# Fitting a minibinder to FeaR

The surface this binder covers on the transcriptional activator FeaR consists of a short strand, the loops and helices near it, and a stretch close to the C-terminus. Arginines and lysines lie there beside leucines and phenylalanines. The target protein comes from Alphaproteobacteria, and its partner is a 94-residue helical minibinder.

Target sequence: MSSRHTAKSPARHLGMQKLLRPKRFSTELLQSDRQFEFWRKVMSPLFDVTPALPADGGFRASWRGFDLGVVQVAEFKSEPMRFVRNRLNADLAAKNWCLTIVKQGAIESRVGETRVEVVPGTILINSLAGSFSGATSRIECINLLLNRDFFFDMEEDIDALLNVRLEGPAARILSDFVLSSEKLFTALTISETSLWIETFSHLLGAVLRQPRKRPAFAQIPRDRVSIVLNYIRENLHSPALGAQSICNALRMSRRQLYYLLAPYGGVARLITRKRLVAACRALARSEDCRLISTVAYSLGFSDHAVFCKQFREEFGFSPSDARESSICGYLPRMAKPSSLAQWWSNSVASP

Starting binder: GVEQALKFLRPDNASIEKLEAVENHFEFVLDFLREDKKNGIDIKKPVKDARADIRIMIKRLREVKEKNPQYADRIDEIISLFYYLIDELKELGK

Predicted starting complex, target first:
């Protein structure tokens, strides 16, 4: 058994580093007639917002944000407002799901003709790749932005339950877990953050698997991109997975496939990124005792040196670092972001 | 502007949370002015005003530091950041 901390490499210290300081904003720093204007700018990377009541006499609102890497946590308080998300922008926030937990108050959320109300003890998930709108009462809530590459194994289940009020014992347990964690984030190391993320993921899985008496409001229609992504997920382990095998299995031309996957940087890049994220997560599990090369081969990599190079390019640390420091995915951003839109995005795969 | 920030953070009401909010506020001001410039909005006066406001807040931070030695290191970090923000705003206003 190797000595865990007889290090020859600085990599063993990475997991012991503390999480980032929170980012905070409060309209209290502003004159009453400027408060909503600044709040609108703060929210604009995610939503277009308007006040539900006249705001010329003031608009009290605040938020506090923690970047956990593959999850970003944002705590909000605000006076009543309306919100609209109509389109994607270039800052990559569109790759995330937004999971919402209400502490106090209520949120009405609308997708097309479907409206739901979310209250304390219940959970709402919406896709930032889609359009939705709604309104809040005076609200205290937590939003979690979930990285689609990290949560890829759950993607079909999450997308089937968009704009559905998730309730019951599992939803309450997940809600309580997140709420009880608010004061812990400033004290977590990077490796402890990975443990938190895996615990959160397990609880989310329980929410998604809960039986329901009637189907969620829409079986979300499967578009061609979703069909391709599902095929990739189911065949990710196969070394034969590639453009030709996808085209053969799904009866589409290569031109069609490349058109569908252009936003992802192409077929090969998408497959490699999904495999690397799965490998990172597997290597971080303490019970996974396989050789690094065995993990790579189980996910369809054919060359260990290429795997290690691509892994380092994707994550900025080695496969050994992921194992030794229990790092389950992308690290929290250690440098201050250059914009609020960048802070809201936790994808590191896009240029 | 700065008048509300001066009321928000005083020597007698300081906390880590208030210090963080003041720090981040001016980071957001820089972000918003960068976006305004990208959108073709004239930012020369708001940049000048933001730099003046930050200098006033540095003076307030020194007053807060005098009365709150438990926060001295954190306040020094914020003052260092504020000098960096003044320089960044100067470059942006060119």
């Amino acid at each position: 058994m190797s000595s865990r901390h007889t290090a020859k490499s600085p990599a063993r210290h990475l997991g012991m580093q503390k999480l980032l300081r929170p980012k905070r904003f409060s309209t209290e720093l502003l004159q009453s007639d400027r408060q909503f204007e600044f709040w609108r700018k703060v929210m604009s990377p995610l939503f277009d917002v308007t006040p539900a009541l006249p705001a010329d006499g003031g608009f009290r609102a605040s938020w506090r944000g923690f970047d956990l890497g593959v999850v970003q946590v944002a705590e909000f308080k605000s006076e009543p407002m309306r919100f609209v998300r109509n389109r994607l922008n270039a800052d990559l926030a569109a790759k995330n799901w937004c999971l919402t937990i209400v502490k106090q108050g209520a949120i009405e959320s609308r997708v097309g003709e479907t409206r739901v109300e979310v209250v304390p003890g219940t959970i709402l998930i919406n896709s930032l790749a889609g359009s939705f709108s709604g309104a809040t009462s005076r609200i205290e809530c937590i939003n979690l932005l979930l990285n689609r590459d990290f949560f890829f194994d759950m993607e079909e289940d999450i997308d089937a339950l968009l704009n559905v009020r998730l309730e019951g014992p599992a939803a309450r347990i997940l809600s309580d877990f997140v709420l009880s964690s608010e004061k812990l984030f400033t004290a977590l190391t990077i490796s402890e953050t990975s443990l938190w993320i895996e615990t959160f993921s397990h609880l989310l899985g329980a929410v998604l698997r809960q039986p329901r008496k009637r189907p969620a409001f829409a079986q979300i229609p499967r578009d061609r991109v979703s069909i391709v992504l599902n095929y990739i997920r189911e065949n990710l382990h196969s070394p034969a997975l590639g453009a030709q095998s996808i085209c053969n299995a799904l009866r589409m031309s290569r031109r069609q496939l490349y058109y569908l996957l252009a936003p992802y940087g192409g077929v090969a890049r998408l497959i490699t990124r999904k495999r690397l994220v799965a490998a990172c997560r597997a290597l971080a599990r303490s019970e996974d005792c396989r050789l690094i090369s065995t993990v790579a081969y189980s996910l369809g990599f054919s060359d260990h040196a290429v795997f290690c190079k691509q892994f380092r390019e994707e994550f900025g640390f080695s496969p050994s670092d992921a194992r030794e420091s229990s790092i389950c995915g992308y690290l929290p951003r250690m440098a201050k972001p250059s914009s609020l839109a960048q802070w809201w995005s936790n994808s590191v795969a896009s240029p | 502007g700065v008048e509300q920030a001066l009321k928000f953070l005083r020597p007698d009401n300081a906390s880590i949370e208030k210090l963080e909010a003041v720090e981040n506020h001016f980071e957001f001001v820089l972000d918003f002015l960068r976006e305004d410039k990208k959108n073709g909005i004239d930012i020369k006066k708001p940049v000048k005003d933001a730099r003046a406001d930050i200098r006033i807040m540095i003076k307030r931070l020194r007053e807060v530091k005098e009365k709150n030695p438990q926060y001295a290191d954190r306040i020094d970090e914020i003052i260092s950041l504020f000098y960096y923000l003044i320089d960044e705003l100067k470059e942006l206003g060119k």

All structures and binding outcomes here come from computational prediction, not from measurement. Each round mutates the incumbent, the best binder so far, and is compared with it.

## Round 1: E20D and N24I

What happens when binder helix 2 takes E20D and N24I together?

Result: Predicted affinity is much lower. In the incumbent, E20 forms a salt bridge with target R24, and N24 hydrogen-bonds to that arginine's backbone. Isoleucine's side chain cannot make such a bond, and aspartate has less reach than glutamate. The variant cannot be placed reliably on the target, and this round alone cannot separate the two mutations.

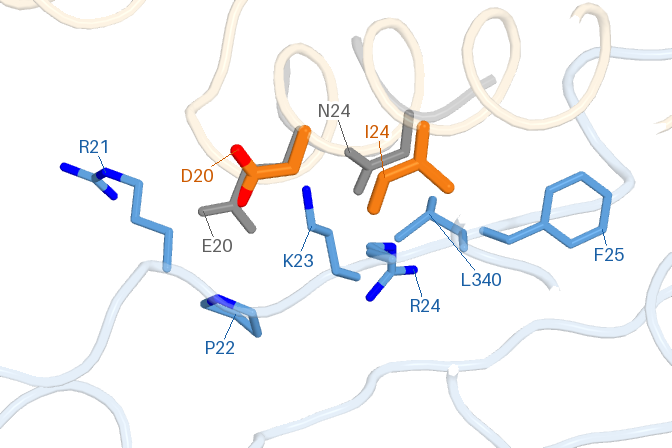
N24I and E20D near target K23, R24 and F25, with old side chains gray, new ones orange and target residues blue. Dashes in these pictures mark polar contacts in a single prediction; some don't hold up in repeat predictions, and the text doesn't count them.

## Round 2: L81F

How does the binder fare with L81F, an aromatic substitution in helix 4?

Result: The mutation is expected to reduce affinity. L81 only grazes target K336, and the larger phenylalanine finds no lasting partner on the target. So small a change in contact does little to explain the loss.

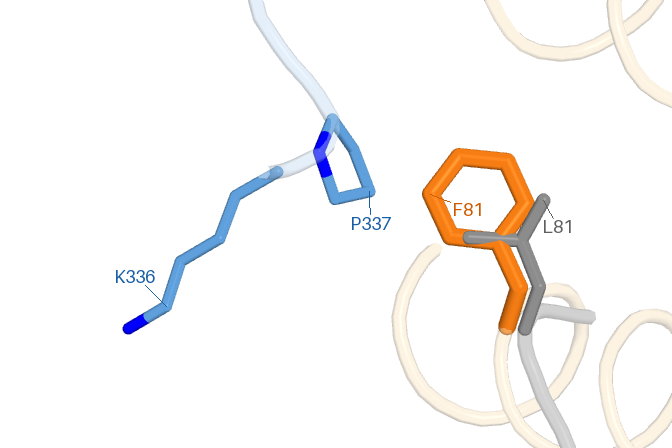
L81F with target K336 and P337.

## Round 3: D36T and L81V

What follows from D36T in helix 2 combined with L81V in helix 4?

Result: The pair is disfavored by the calculation. Binder D36 had a salt bridge to target K41, which neutral threonine cannot keep, and V81 stays clear of the target. Binder F32 also loses target F38 and V42, although binder N24 gains target F25. The lost charge pair and hydrophobic contacts may both contribute.

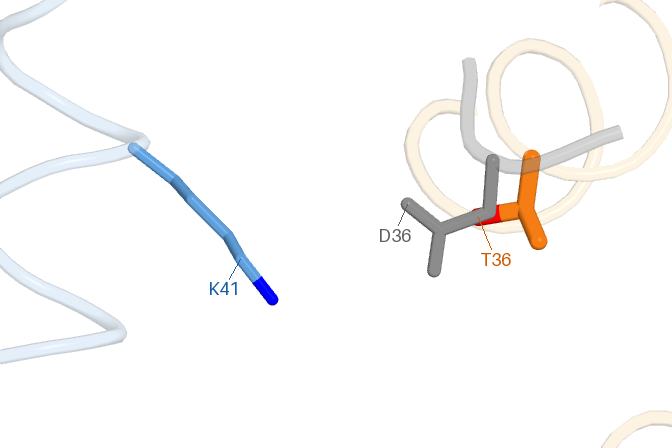
D36T with target K41.

## Round 4: V22I

Does V22I, one extra carbon in helix 2, make a difference?

Result: It is predicted to destabilize the complex. Binder V22 brushes target L29, whereas isoleucine rests firmly against it. Closer hydrophobic contact usually helps, so the contacts leave this outcome unexplained.

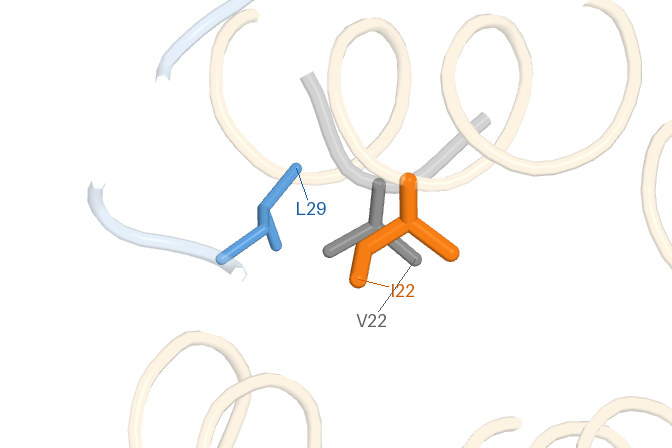
V22I with target L29.

## Round 5: E20D, A21K, F32N and E66A

What do E20D, A21K and F32N in helix 2 do alongside E66A in helix 3?

Result: The calculation strongly disfavors the set, and no dependable bound arrangement emerges. In the incumbent, E20 pairs with target R24, A21 lies just within reach of target R24 and L29, and F32 meets target F38, K41 and V42. Binder E66 is outside the interface. A lysine beside the target's arginine could be repelled, but no single mutation can be blamed.

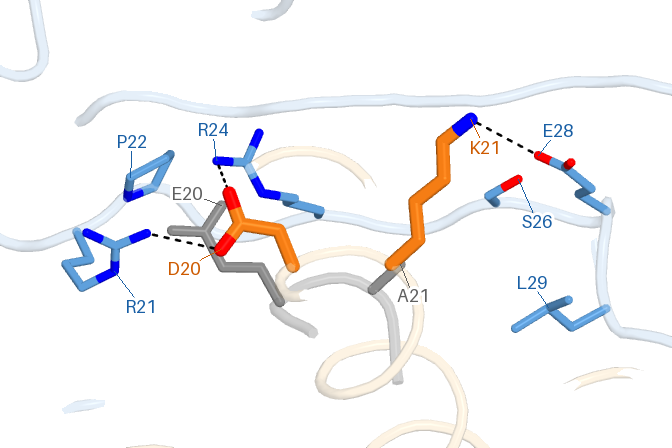
E20D and A21K near target R21, R24, S26 and L29.

## Round 6: A21L and N24K

How does helix 2 respond to A21L with N24K?

Result: A large drop in affinity is predicted, and the binder's position becomes uncertain. Leucine adds bulk where A21 skimmed target R24 and L29. Lysine replaces binder N24, with its backbone hydrogen bond, and brings a positive charge toward target K23 and R24. Crowding or repulsion could be responsible.

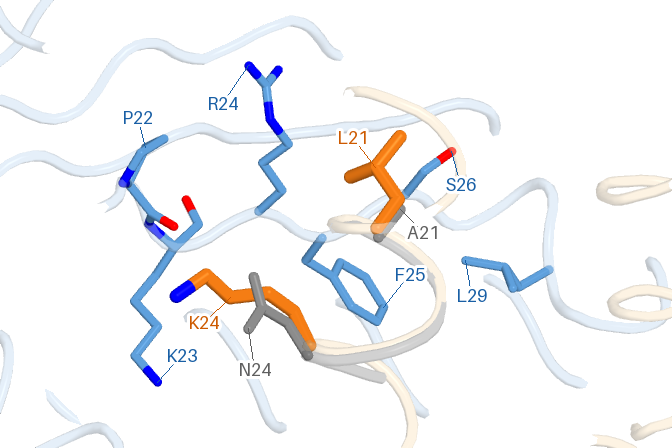
N24K and A21L laid onto the earlier design's pose, near target K23, R24, F25 and L29.

## Round 7: F8M and E20I

What comes of pairing F8M in helix 1 with E20I in helix 2?

Result: The pair is predicted to destabilize the complex severely, leaving no trustworthy model of it. Binder F8 had laid its ring against target E28 and L29, and methionine is narrower and more flexible. Isoleucine cannot continue the salt bridge from binder E20 to target R24. Either loss may matter.

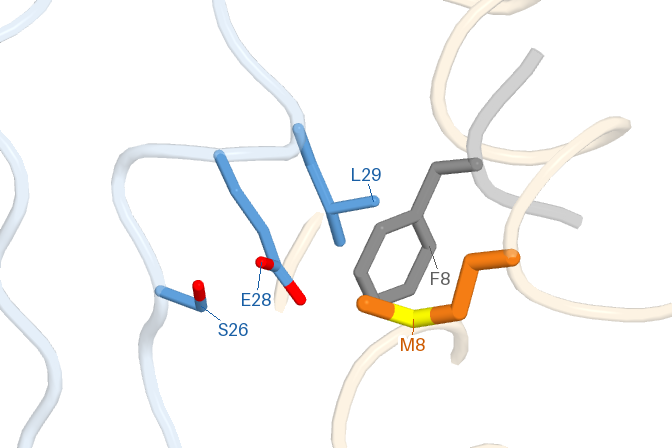
F8M with target S26, E28 and L29.

## Round 8: E17L

What if E17L trades an acid for a hydrophobic residue in helix 2?

Result: Predicted affinity is lower. Binder E17 lies against target R24, while leucine makes only glancing contact with target R24 and R64. Glutamate probably suits these positive surroundings better, even without a salt bridge.

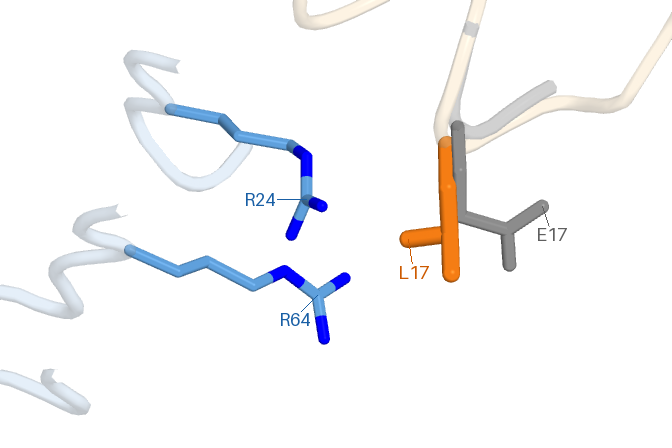
E17L with target R24 and R64.

## Round 9: E20K, E27K, F32I and L81F

Where do E20K, E27K and F32I in helix 2, plus L81F in helix 4, take the design?

Result: They are expected to reduce affinity sharply, and the binder has no convincing placement. Binder E20 had paired with target R24, and binder E27 with target K23 and K336, so both lysines plausibly turn attraction into repulsion. F32I also removes the ring beside target F38, and L81F was already disfavored alone.

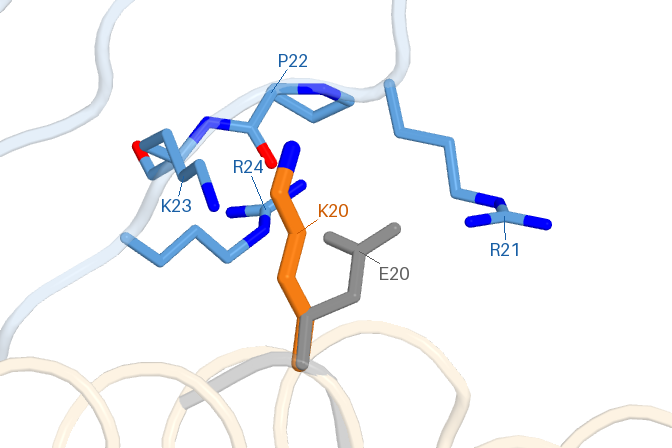
E20K laid onto the earlier design's pose, near target R21, K23 and R24.

## Round 10: A21L

What does A21L do by itself in helix 2?

Result: It is expected to enhance affinity, and the variant becomes the incumbent. Alanine scarcely reached the target, but leucine settles against target R24, F25 and S26, apparently filling unused space along the strand. This also points to N24K as the likely problem in round 6.

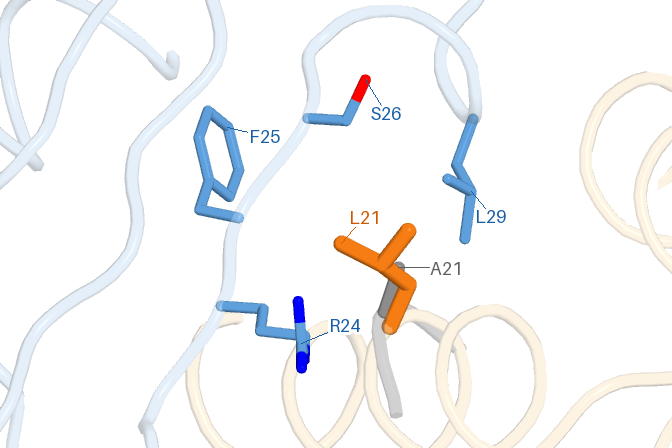
A21L with target R24, F25, S26 and L29.

## Round 11: F32N

With L21 in place, what is the effect of F32N, a small polar residue in helix 2?

Result: Predicted affinity is essentially unchanged, so the incumbent stays. Phenylalanine contacted target F38, K41 and V42, and asparagine keeps only K41. Binder V29 also loses target F38. Meanwhile binder F28 gains target K41 and binder N24 gains target F25, which may offset those losses.

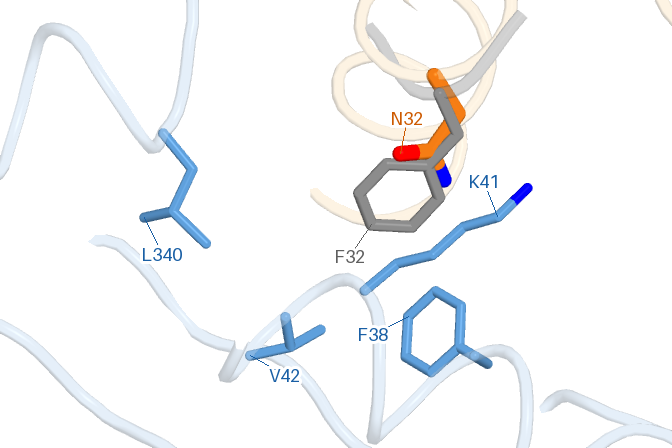
F32N with target F38, K41, V42 and L340.

## Round 12: E20D and F32N

How do the helix 2 mutations E20D and F32N combine on this incumbent?

Result: The pair is favored by the calculation, and both are carried forward. Binder E20 formed a salt bridge with target R24, while D20 nestles against target R21 and R24 and pairs with both. Binder N32 only brushes target K41. The neighboring contacts shift as in round 11, and binder D31 loses its hydrogen bond to the backbone of target L340.

Because F32N alone was neutral, the shorter acid probably supplies the gain. Its poor showing in rounds 1 and 5 may reflect the accompanying mutations or the absence of L21.

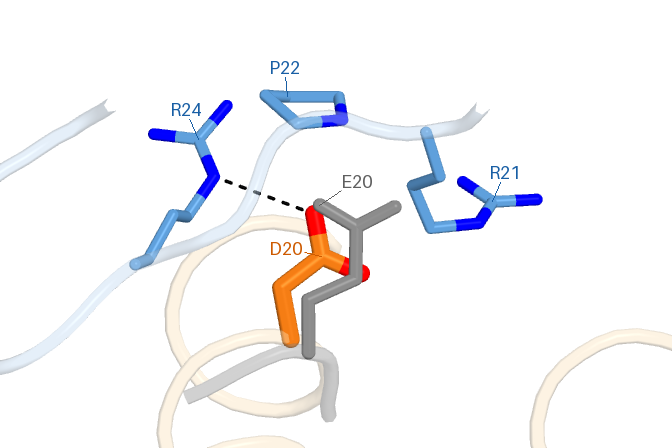
E20D with target R21, P22 and R24.

## Round 13: R10T

Does R10T, in a binder loop, alter the prediction?

Result: Computed affinity stays about level, and the mutation is not kept. Neither arginine nor threonine makes a persistent contact with the target, which fits the lack of effect.

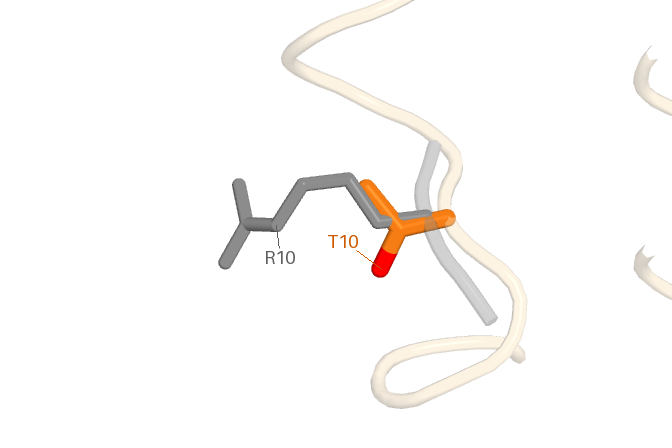
R10T, with no target residue close enough to be drawn.

## Round 14: E27D and N32E

What happens with E27D and N32E, both in helix 2?

Result: Predicted affinity is far lower. Binder D27 keeps the salt bridge that E27 made with target K23, and binder E32 turns a faint touch on target K41 into a salt bridge. These contacts do not account for the drop. An added charge pair is no guarantee of a better prediction.

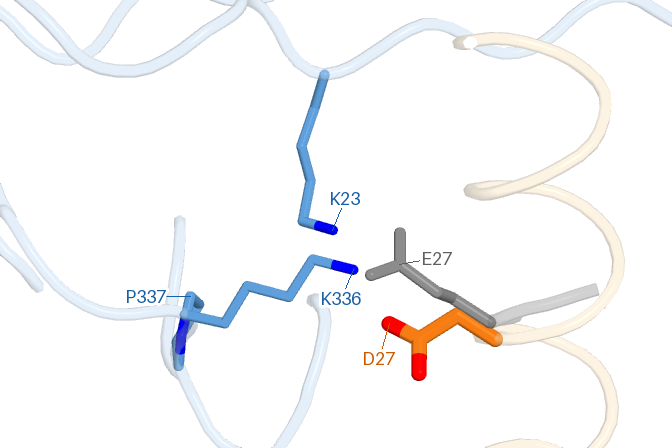
E27D with target K23, K336 and P337.

## Round 15: Q4G and F8E

How does helix 1 fare with Q4G and F8E?

Result: They are predicted to destabilize the complex greatly. Binder Q4 covered target L29, L30 and Q31, whereas glycine hardly reaches L29 and tends to loosen helices. Binder E8 still meets target L29 but places a negative charge beside target E28, where the phenylalanine ring had rested. A new contact between binder L21 and target L29 apparently cannot compensate.

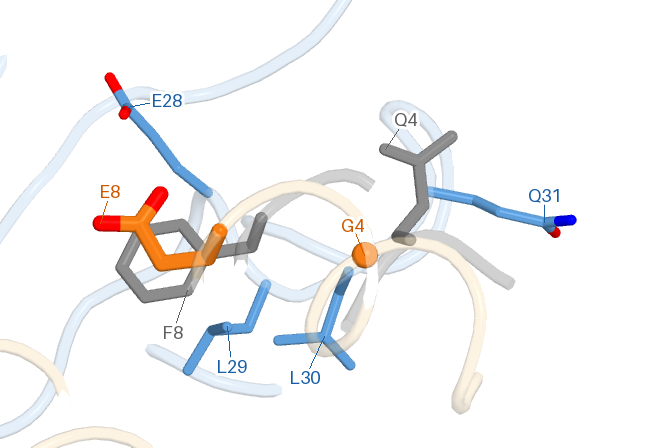
Q4G and F8E with target E28, L29, L30 and Q31.

## Round 16: D12E, I16E, E35K and L81N

What is the combined effect of D12E in a loop, I16E and E35K in helix 2, and L81N in helix 4?

Result: Predicted affinity is higher, and all four mutations enter the incumbent. Binder I16 only skimmed target R21, but E16 forms a salt bridge with it. Binder positions 12 and 35 remain outside the interface, N81 gains a light touch on target K336, and binder N24 loses contact with target K23. The new salt bridge is a plausible cause, though I16E is never tested alone.

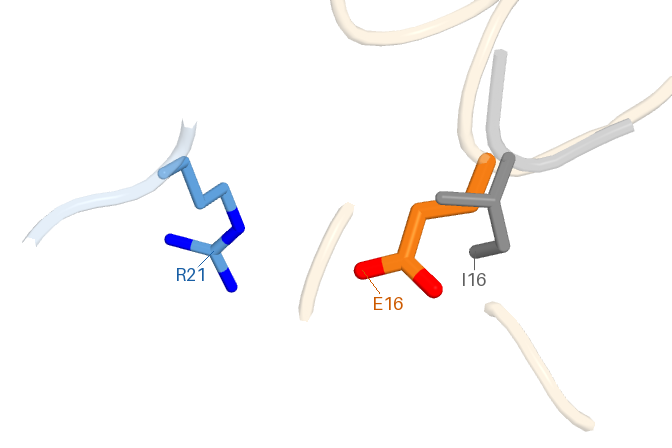
I16E with target R21.

## The final design

The best design overall comes from round 16 and carries D12E, I16E, E20D, A21L, F32N, E35K and L81N. Its predicted affinity is much higher than the starting binder's, and its interface is modelled with confidence.

Final binder: GVEQALKFLRPENASEEKLDLVENHFEFVLDNLRKDKKNGIDIKKPVKDARADIRIMIKRLREVKEKNPQYADRIDEIISNFYYLIDELKELGK

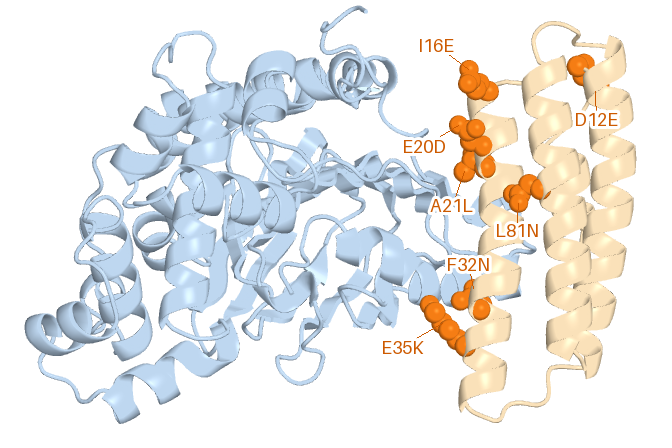
The whole final complex, with the target pale blue, the binder pale orange and side chains that differ from the start as orange spheres.

## What FeaR wants from a binder

The predictions favor acids along binder helix 2, facing the target's basic residues. In the final model, binder E16 pairs with target R21, D20 with target R24, E23 with target K336, and E27 with target K23 and K336. Binder E17 also rests against target R24.

Along the target's strand, they favor leucine at binder position 21 and asparagine at 24, where it bonds to the backbone of target R24. Hydrophobic contact comes from binder F28, against target F25, F38, V42 and L340, and from binder Q4, F8 and H25 around target L29. Binder F28 and H25 are never mutated, so their importance is inferred from contacts alone. Binder position 32 can do without its aromatic ring.

The single mutations to avoid are E17L, V22I and L81F. Disfavored combinations also argue, less directly, against lysines facing the basic patch, replacing binder N24, an acid next to target E28, glycine at binder position 4, and E27D together with N32E.